The surface our binder covers is a stretch of largely hydrophobic strands, bordered by loops and short helices. It belongs to the minor tail protein gp31 C-terminal domain-containing protein from Bradyrhizobium. All the structures and binding outcomes here are computed, not measured.

The target sequence is MAVLNGYLALGNMDAAGVVFTELGASAGGYARQPIALTPVGGGAVRNSAAIQFPAAVLYTWPSFRAYAVFDALTSGIQLMAWDIRTLHSIRASRRHSVGAGAIELKFPRVESNHGTEVVMAGPYAAGPDRIFASLATATMTQAAYDALVTKDPNTLYVIVG

We start from this 63-residue minibinder: PDDYVEILMKNDDYLFIVVREGDEIQIYEMSRKSGKLKVLKSLTVSGDVEWYVDEDALVAKLL

Predicted starting complex, target first:
Amino acid sequence: MAVLNGYLALGNMDAAGVVFTELGASAGGYARQPIALTPVGGGAVRNSAAIQFPAAVLYTWPSFRAYAVFDALTSGIQLMAWDIRTLHSIRASRRHSVGAGAIELKFPRVESNHGTEVVMAGPYAAGPDRIFASLATATMTQAAYDALVTKDPNTLYVIVG
Amino acid sequence: PDDYVEILMKNDDYLFIVVREGDEIQIYEMSRKSGKLKVLKSLTVSGDVEWYVDEDALVAKLL
Repeated sequence: MAVLNGYLALGNMDAAGVVFTELGASAGGYARQPIALTPVGGGAVRNSAAIQFPAAVLYTWPSFRAYAVFDALTSGIQLMAWDIRTLHSIRASRRHSVGAGAIELKFPRVESNHGTEVVMAGPYAAGPDRIFASLATATMTQAAYDALVTKDPNTLYVIVG
Repeated sequence: PDDYVEILMKNDDYLFIVVREGDEIQIYEMSRKSGKLKVLKSLTVSGDVEWYVDEDALVAKLL
């Protein structure tokens, strides 16, 4: 069963690694492709099927080194983006392809502690960072939860009973 | 309970990621813009949980 269904996009991250810019009109024939991320154990998800982009039309596509997942084939909302660390250049009539299982998002397990736990990744290394954070916990009945006027984004609400 | 990964929209900037392996649950916040990941919480739960987001808050309904 897929955990996330979306559309895989090609592009680049800016120098700060914050903004994804999708390939534009100069990438003739480029279109996002369906992707389904499915659990594979060990806190990881992978694309369940191979993904093949349309052939580049007329010209080599602008180089790209990032993927993003959107919720729609066109426009829509960016769900995630990341640097893939390999620069690609797709010559006219060629295709970019991603084999089944080649995209993996892995969520590393933090060593056991039953409280709030944050692990700093090296001195601000590229890729997934673990930074110190705190999420409060509020345990209550469904009726008490429904009676709350507002919900606090920094609280995990645990509904019992 | 089965192992799983839940990916939930927190807001325009972040996702909640819930990873369950057996009774152990790790909760993450992932930047939608950069893919950077924070560990928010670890917990142990023996039964099934229904996860959802309401007003940017993560809800764990114990079943």

The binder's sixth strand pairs with the target backbone at Y157 and I159, while side chains from other strands gather around target F107. Each trial makes replacements in the parent, the best design so far, and is judged against it.

Trial 1 combines V19T+Y28I+K33M+L62I. Binder V19 and Y28 lie against target F107, with Y28 also hydrogen-bonding to the backbone. K33 grazes the target from a loop, and L62 covers target V158 and V160. Predicted affinity is about the same, and the parent stays. The new T19 adds target G43, I28 loses the hydrogen bonds, M33 remains peripheral and I62 preserves the strand pairing. Gains and losses may cancel.

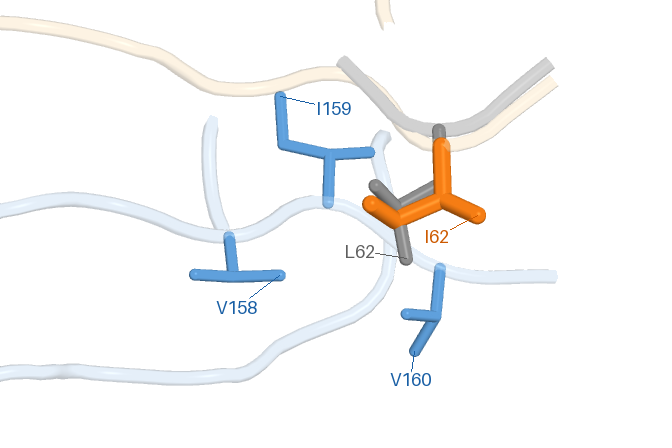
L62I beside target V158, I159 and V160, with the old side chain gray, the new one orange and the target's residues blue. These views use one predicted model apiece and draw its polar contacts as dashes; the text follows the consensus of the predictions, so the two can differ.

Trial 2 is Q26N, shortening a third-strand side chain that touches target R109 and hydrogen-bonds to the backbone of V110. There is no real change in predicted affinity, so we keep the parent. Asparagine only brushes target R109, suggesting that the lost bond matters little here.

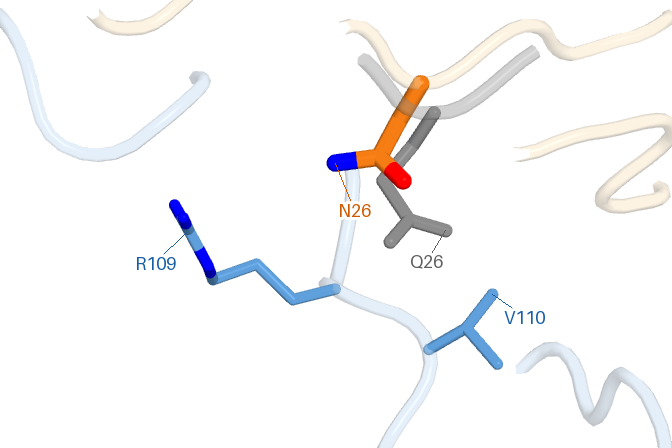
Q26N with target R109 and V110.

In trial 3 we have I7V+V59F. On the first strand, binder I7 touches target L4; on the sixth, V59 nestles among target Y145, Y157 and I159. Predicted affinity decreases sharply, and no reliable binding arrangement emerges. A phenyl ring may crowd the space valine fills, though the trimming at position 7 could contribute.

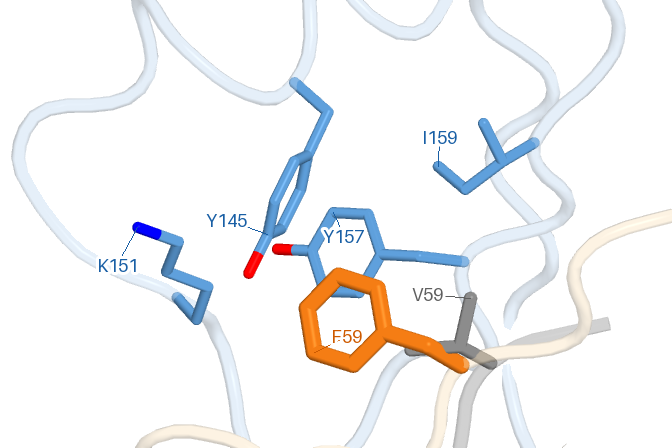
V59F with target Y145, K151, Y157 and I159.

Trial 4 pairs L15F+E55Q. Binder L15, on the second strand, hardly reaches target L79 and M80, while loop residue E55 rests on target K151 and hydrogen-bonds to its backbone. Predicted affinity increases, and this becomes the parent. The new F15 lies against target I77, Q78 and L79, and Q55 keeps the bond while adding target T150. Better hydrophobic coverage is a plausible reason, but the two replacements share the result.

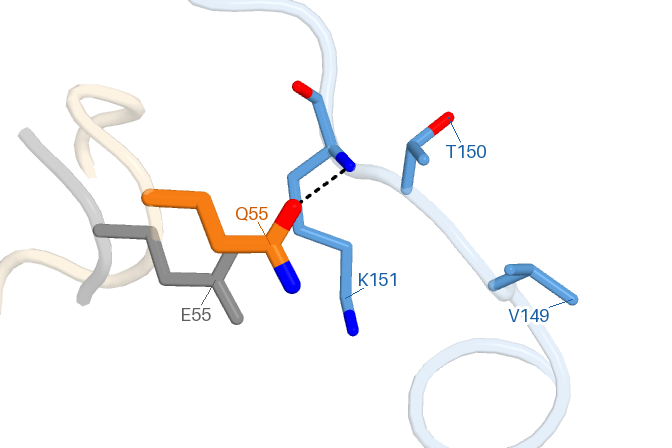
E55Q with target V149, T150 and K151.

Trial 5 brings D3N+Y4I+E21Y+Q26R. Binder D3 and Y4 touch target P39 and A2, respectively. E21, on the second strand, bonds to the backbone of target G42 and forms a salt bridge with R109, which binder Q26 skims. Here predicted affinity decreases. N3 has no stable partner, I4 moves to target V45 and F107, and Y21 and R26 bond to the backbone at target F107 and V110. The binder's N-terminus loses its hold on target M1, one possible cost among several.

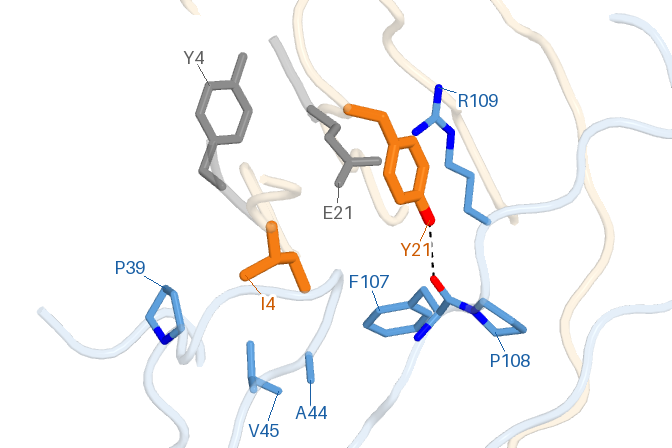
E21Y and Y4I, with the old binder laid onto the new pose, near target P39, V45, F107 and R109.

Trial 6, M30F+L58F, changes a third-strand methionine touching target M80 and a sixth-strand leucine touching target L156. The result is a large decrease in predicted affinity. F30 shifts to target L79, and F58 keeps its strand pairing, but binder I27 leaves target L156 and two polar links to target K151 disappear. The rings may be displacing their neighbors.

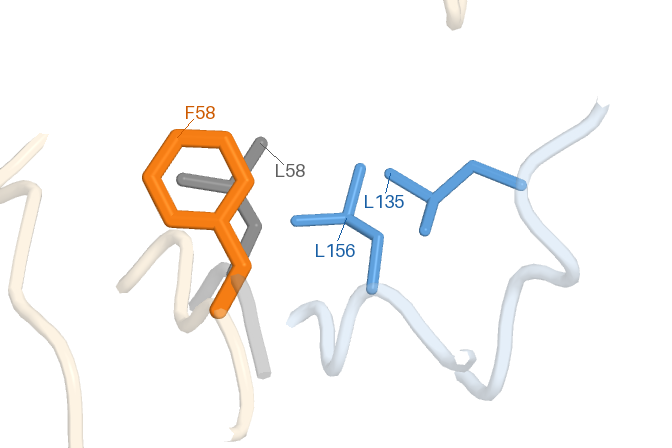
L58F with target L135 and L156.

Trial 7 tests D54W alone. This fifth-strand aspartate hydrogen-bonds to target Y145 and forms a salt bridge with K151. Predicted affinity decreases steeply. Tryptophan leans on the lysine but makes neither bond, so the site appears to need a small, negatively charged partner.

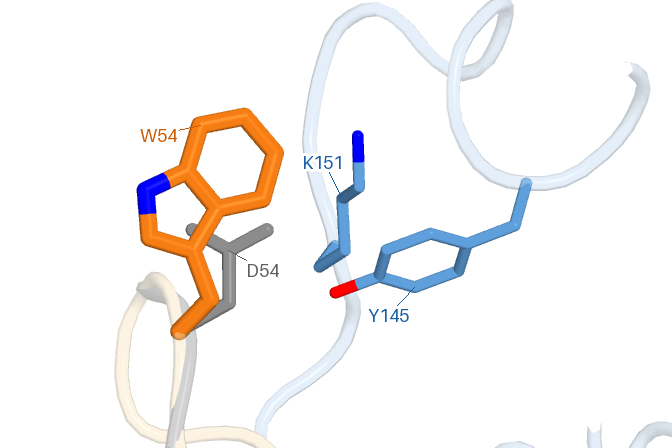
D54W with target Y145 and K151.

For trial 8, take D3E+Y28V+R32F+Q55F. Binder D3 touches target P39, Y28 contacts target F107 and bonds to P108, loop residue R32 grazes target I77, and Q55 bonds to target K151. We see a decrease in predicted affinity. F32 gains contact with target I77 and L79, but E3 and V28 make only glancing contacts, and F55 cannot supply a side-chain hydrogen bond. The added hydrophobic contact apparently fails to cover the losses.

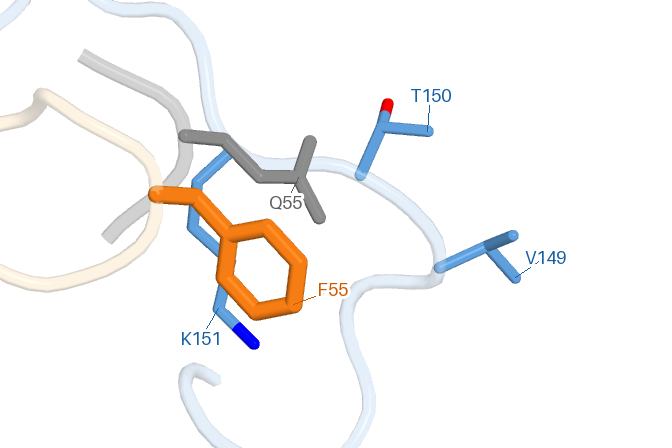
Q55F with target V149, T150 and K151.

Trial 9 is Y52I, at a fifth-strand position only lightly touching target Q142, Y145 and I159. Predicted affinity decreases. Isoleucine makes no lasting contact, and such a small loss hardly explains the outcome; the tyrosine may also support the binder's own sheet.

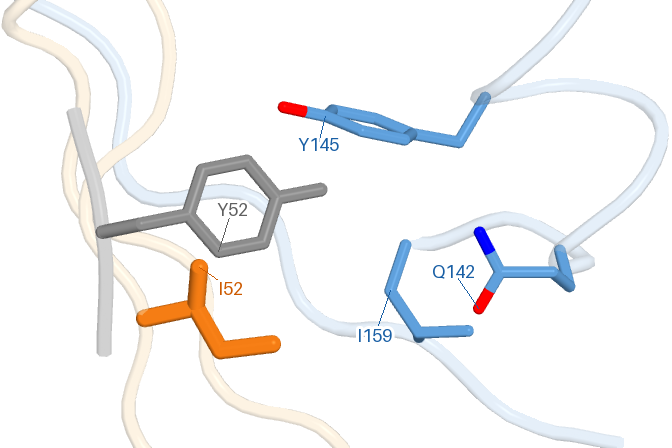
Y52I with target Q142, Y145 and I159.

Trial 10 joins E21A+I27Q. Binder E21 links target G42 and R109, and I27, on the third strand, rests against target L156. The decrease in predicted affinity is large, and the complex cannot be modelled with confidence. Alanine probably leaves a gap, while glutamine puts a polar group against a leucine. Either could be responsible.

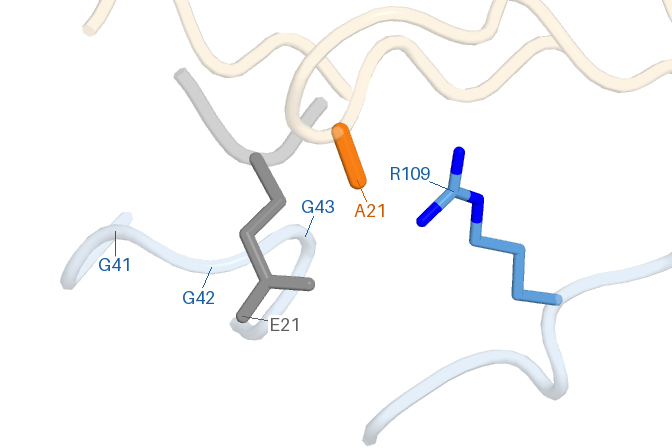
E21A with target G41, G42, G43 and R109.

Trial 11 makes the single replacement E21F, at the same glutamate between target G42 and R109. Predicted affinity increases, giving us a new parent. The ring lies against target G42, G43 and R109, and binder F15 now reaches target M80. Glycines leave backbone exposed for a flat ring to cover, which seems to outweigh the lost salt bridge. Tyrosine sat differently in trial 5, but it came with other replacements.

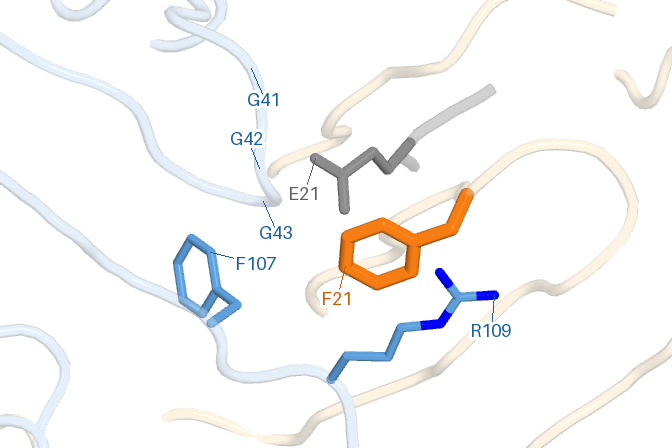
E21F with target G41, G42, G43, F107 and R109.

Trial 12 is V19L+L40H+A57K+V59K. In the parent, these residues touch target F107, L135, Y157 and the Y145/Y157/I159 cluster, respectively. Predicted affinity decreases greatly, with no trustworthy placement of the binder. Burying lysines along the paired strand is a likely cost, though we cannot separate it from the other changes.

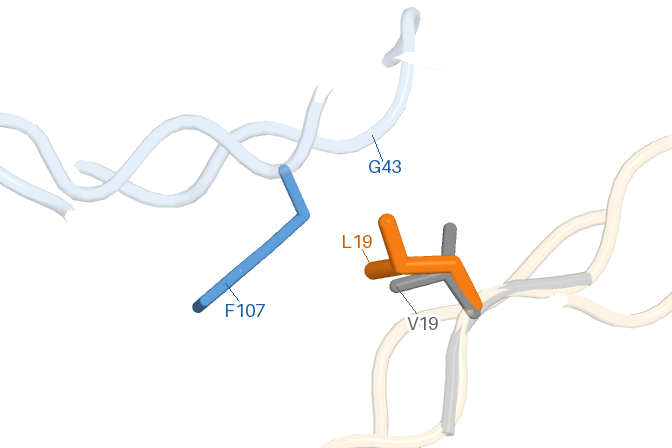
V19L, with the variant laid onto the earlier design's pose, near target G43 and F107.

In trial 13 we make I17V+E24F+Q26N+K38R. Binder I17 touches target F107, E24 forms a salt bridge with target R109, Q26 contacts target R109 and V110, and K38 lies on target M120. An increase in predicted affinity makes this the parent. V17 retains its contact, F24 spreads across target R109, V110 and E111, N26 bonds to the V110 backbone, and R38 reaches target I131 and A133. Binder L40 and S42 also gain backbone bonds to target L135 and V110. Covering the loop with a ring may help again, but no replacement can claim the gain alone.

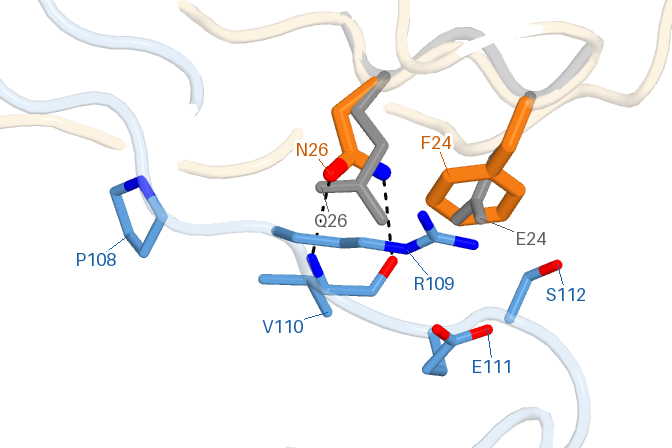
Q26N and E24F along target P108 to S112.

Trial 14 combines V5L+F15L+A60M+L62V. Binder V5 touches target V45 and F107, F15 covers target L79 and M80, and A60 and L62 pair with the target strand, L62 also covering target V158 and V160. Predicted affinity decreases. L5 adds target V3 and G43, and M60 adds V158, but L15 scarcely reaches its partners and V62 loses target V158. Shrinking those two side chains may cost more than the additions return.

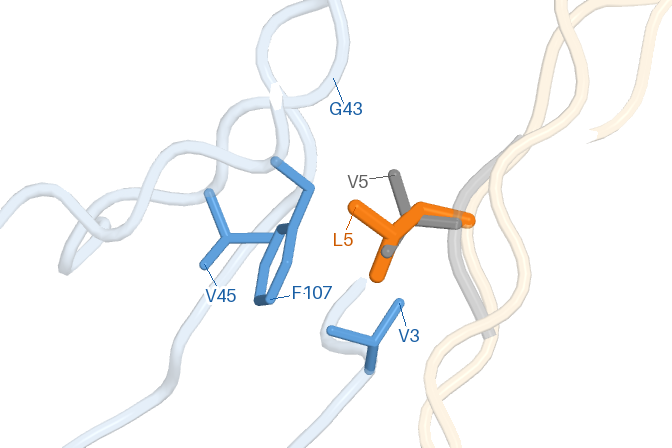
V5L with target V3, G43, V45 and F107.

Trial 15 isolates F15W, enlarging the ring against target L79 and M80. This brings a decrease in predicted affinity. Tryptophan reaches target L4 and bonds to the L79 backbone, but it leaves M80, and binder R32 loses its own bond to target L79. Phenylalanine seems the closer fit.

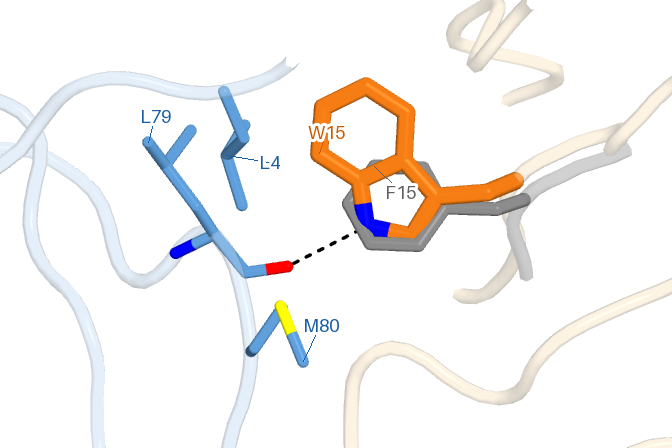
F15W with target L4, L79 and M80.

Trial 16 is S42Q+Q55K. Binder S42, on the fourth strand, bonds to the backbone of target V110, and Q55 to that of target K151. Predicted affinity decreases. Q42 keeps its bond, but K55 loses its own and brings positive charge close to the target lysine. Repulsion is a likely factor, along with binder F24 slipping off target V110 and E111.

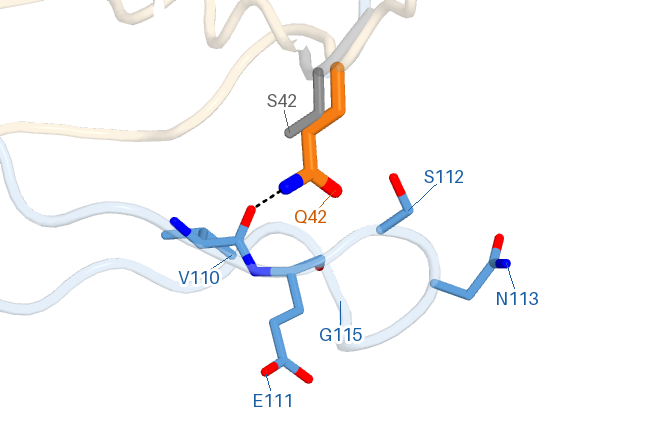
S42Q with target V110, E111, S112, N113 and G115.

Trial 17 pairs F15R+K61N. Binder F15 covers target L79 and M80, while K61, on the sixth strand, bonds to target Q142 and lies along I159. Predicted affinity decreases dramatically. The binder shifts, R15 makes only faint contacts, and N61 holds on to nothing. Arginine probably suits the hydrophobic patch poorly, and asparagine may be too short to stand in for lysine.

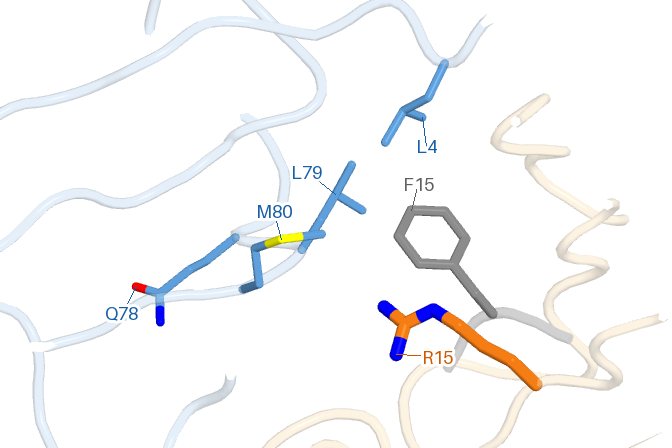
F15R with target L4, Q78, L79 and M80.

Trial 18 makes N26Q+R32Q+S42E+A60Q. Binder N26 and S42 bond to target V110, R32 now bonds to the backbone of target Q78, L79 and A81, and A60 pairs with the target strand. A large decrease in predicted affinity follows. Q26 keeps its bond and Q60 adds target V158, but Q32 loses all its links to the backbone, and E42 trades its bond for contact with target F132. Those missing hydrogen bonds offer a plausible explanation.

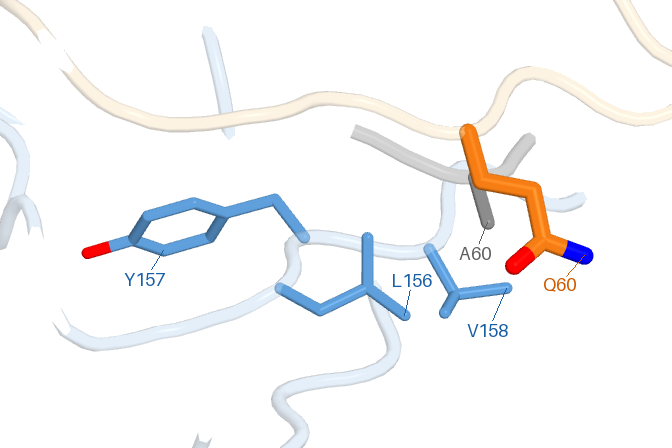
A60Q with target L156, Y157 and V158.

Trial 19 is S34I, in a loop that skims target G17, A81 and W82. Predicted affinity decreases. I34 gains a backbone bond to target A81, yet binder F15 loses target M80, hinting that the bulkier loop disturbs nearby packing.

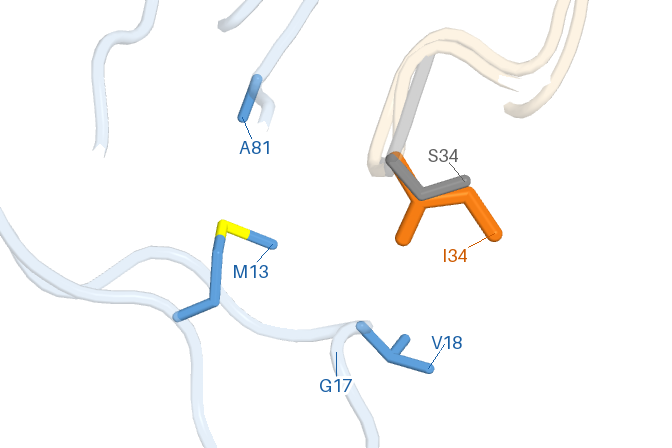
S34I with target M13, G17, V18 and A81.

The best design overall comes from trial 13 and carries L15F+I17V+E21F+E24F+Q26N+K38R+E55Q. Its interface is modelled with confidence, and its predicted affinity is far above that of the start.

Its sequence is PDDYVEILMKNDDYFFVVVRFGDFINIYEMSRKSGKLRVLKSLTVSGDVEWYVDQDALVAKLL

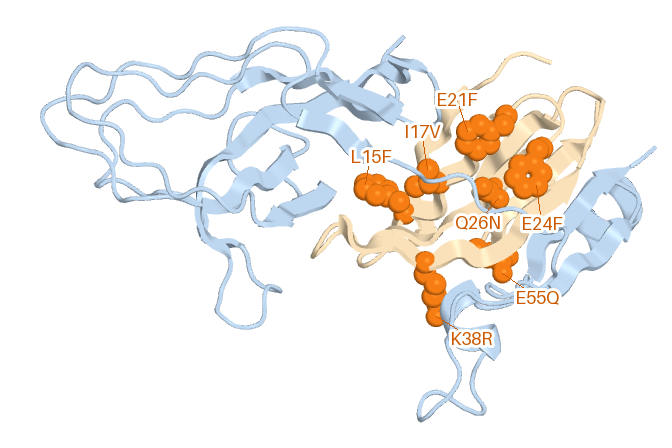
The whole final complex, with the target pale blue, the binder pale orange and the side chains that differ from the start as orange spheres.

So what does this target want? The predictions favor a binder strand paired with target Y157 and I159, with modestly sized hydrophobic side chains at binder positions 27, 58, 59 and 62, and a hydrophobic cluster around target F107. They favor phenylalanine at binder position 15, against target L79 and M80, and at 21 and 24, flanking target R109. The support is strongest at 15 and 21, where single replacements test it.

The favored polar contacts are specific: binder D54 with target Y145 and K151, binder Q55 with the K151 backbone, binder K61 with target Q142, and binder R32 with the backbone around target L79. The predictions also favor keeping binder Y52 and S34, however light their contacts. They argue against tryptophan at 15 or 54 and, more tentatively because the replacements came in groups, against rings at 58 or 59, lysines at 57 or 59, and positive charge beside target K151.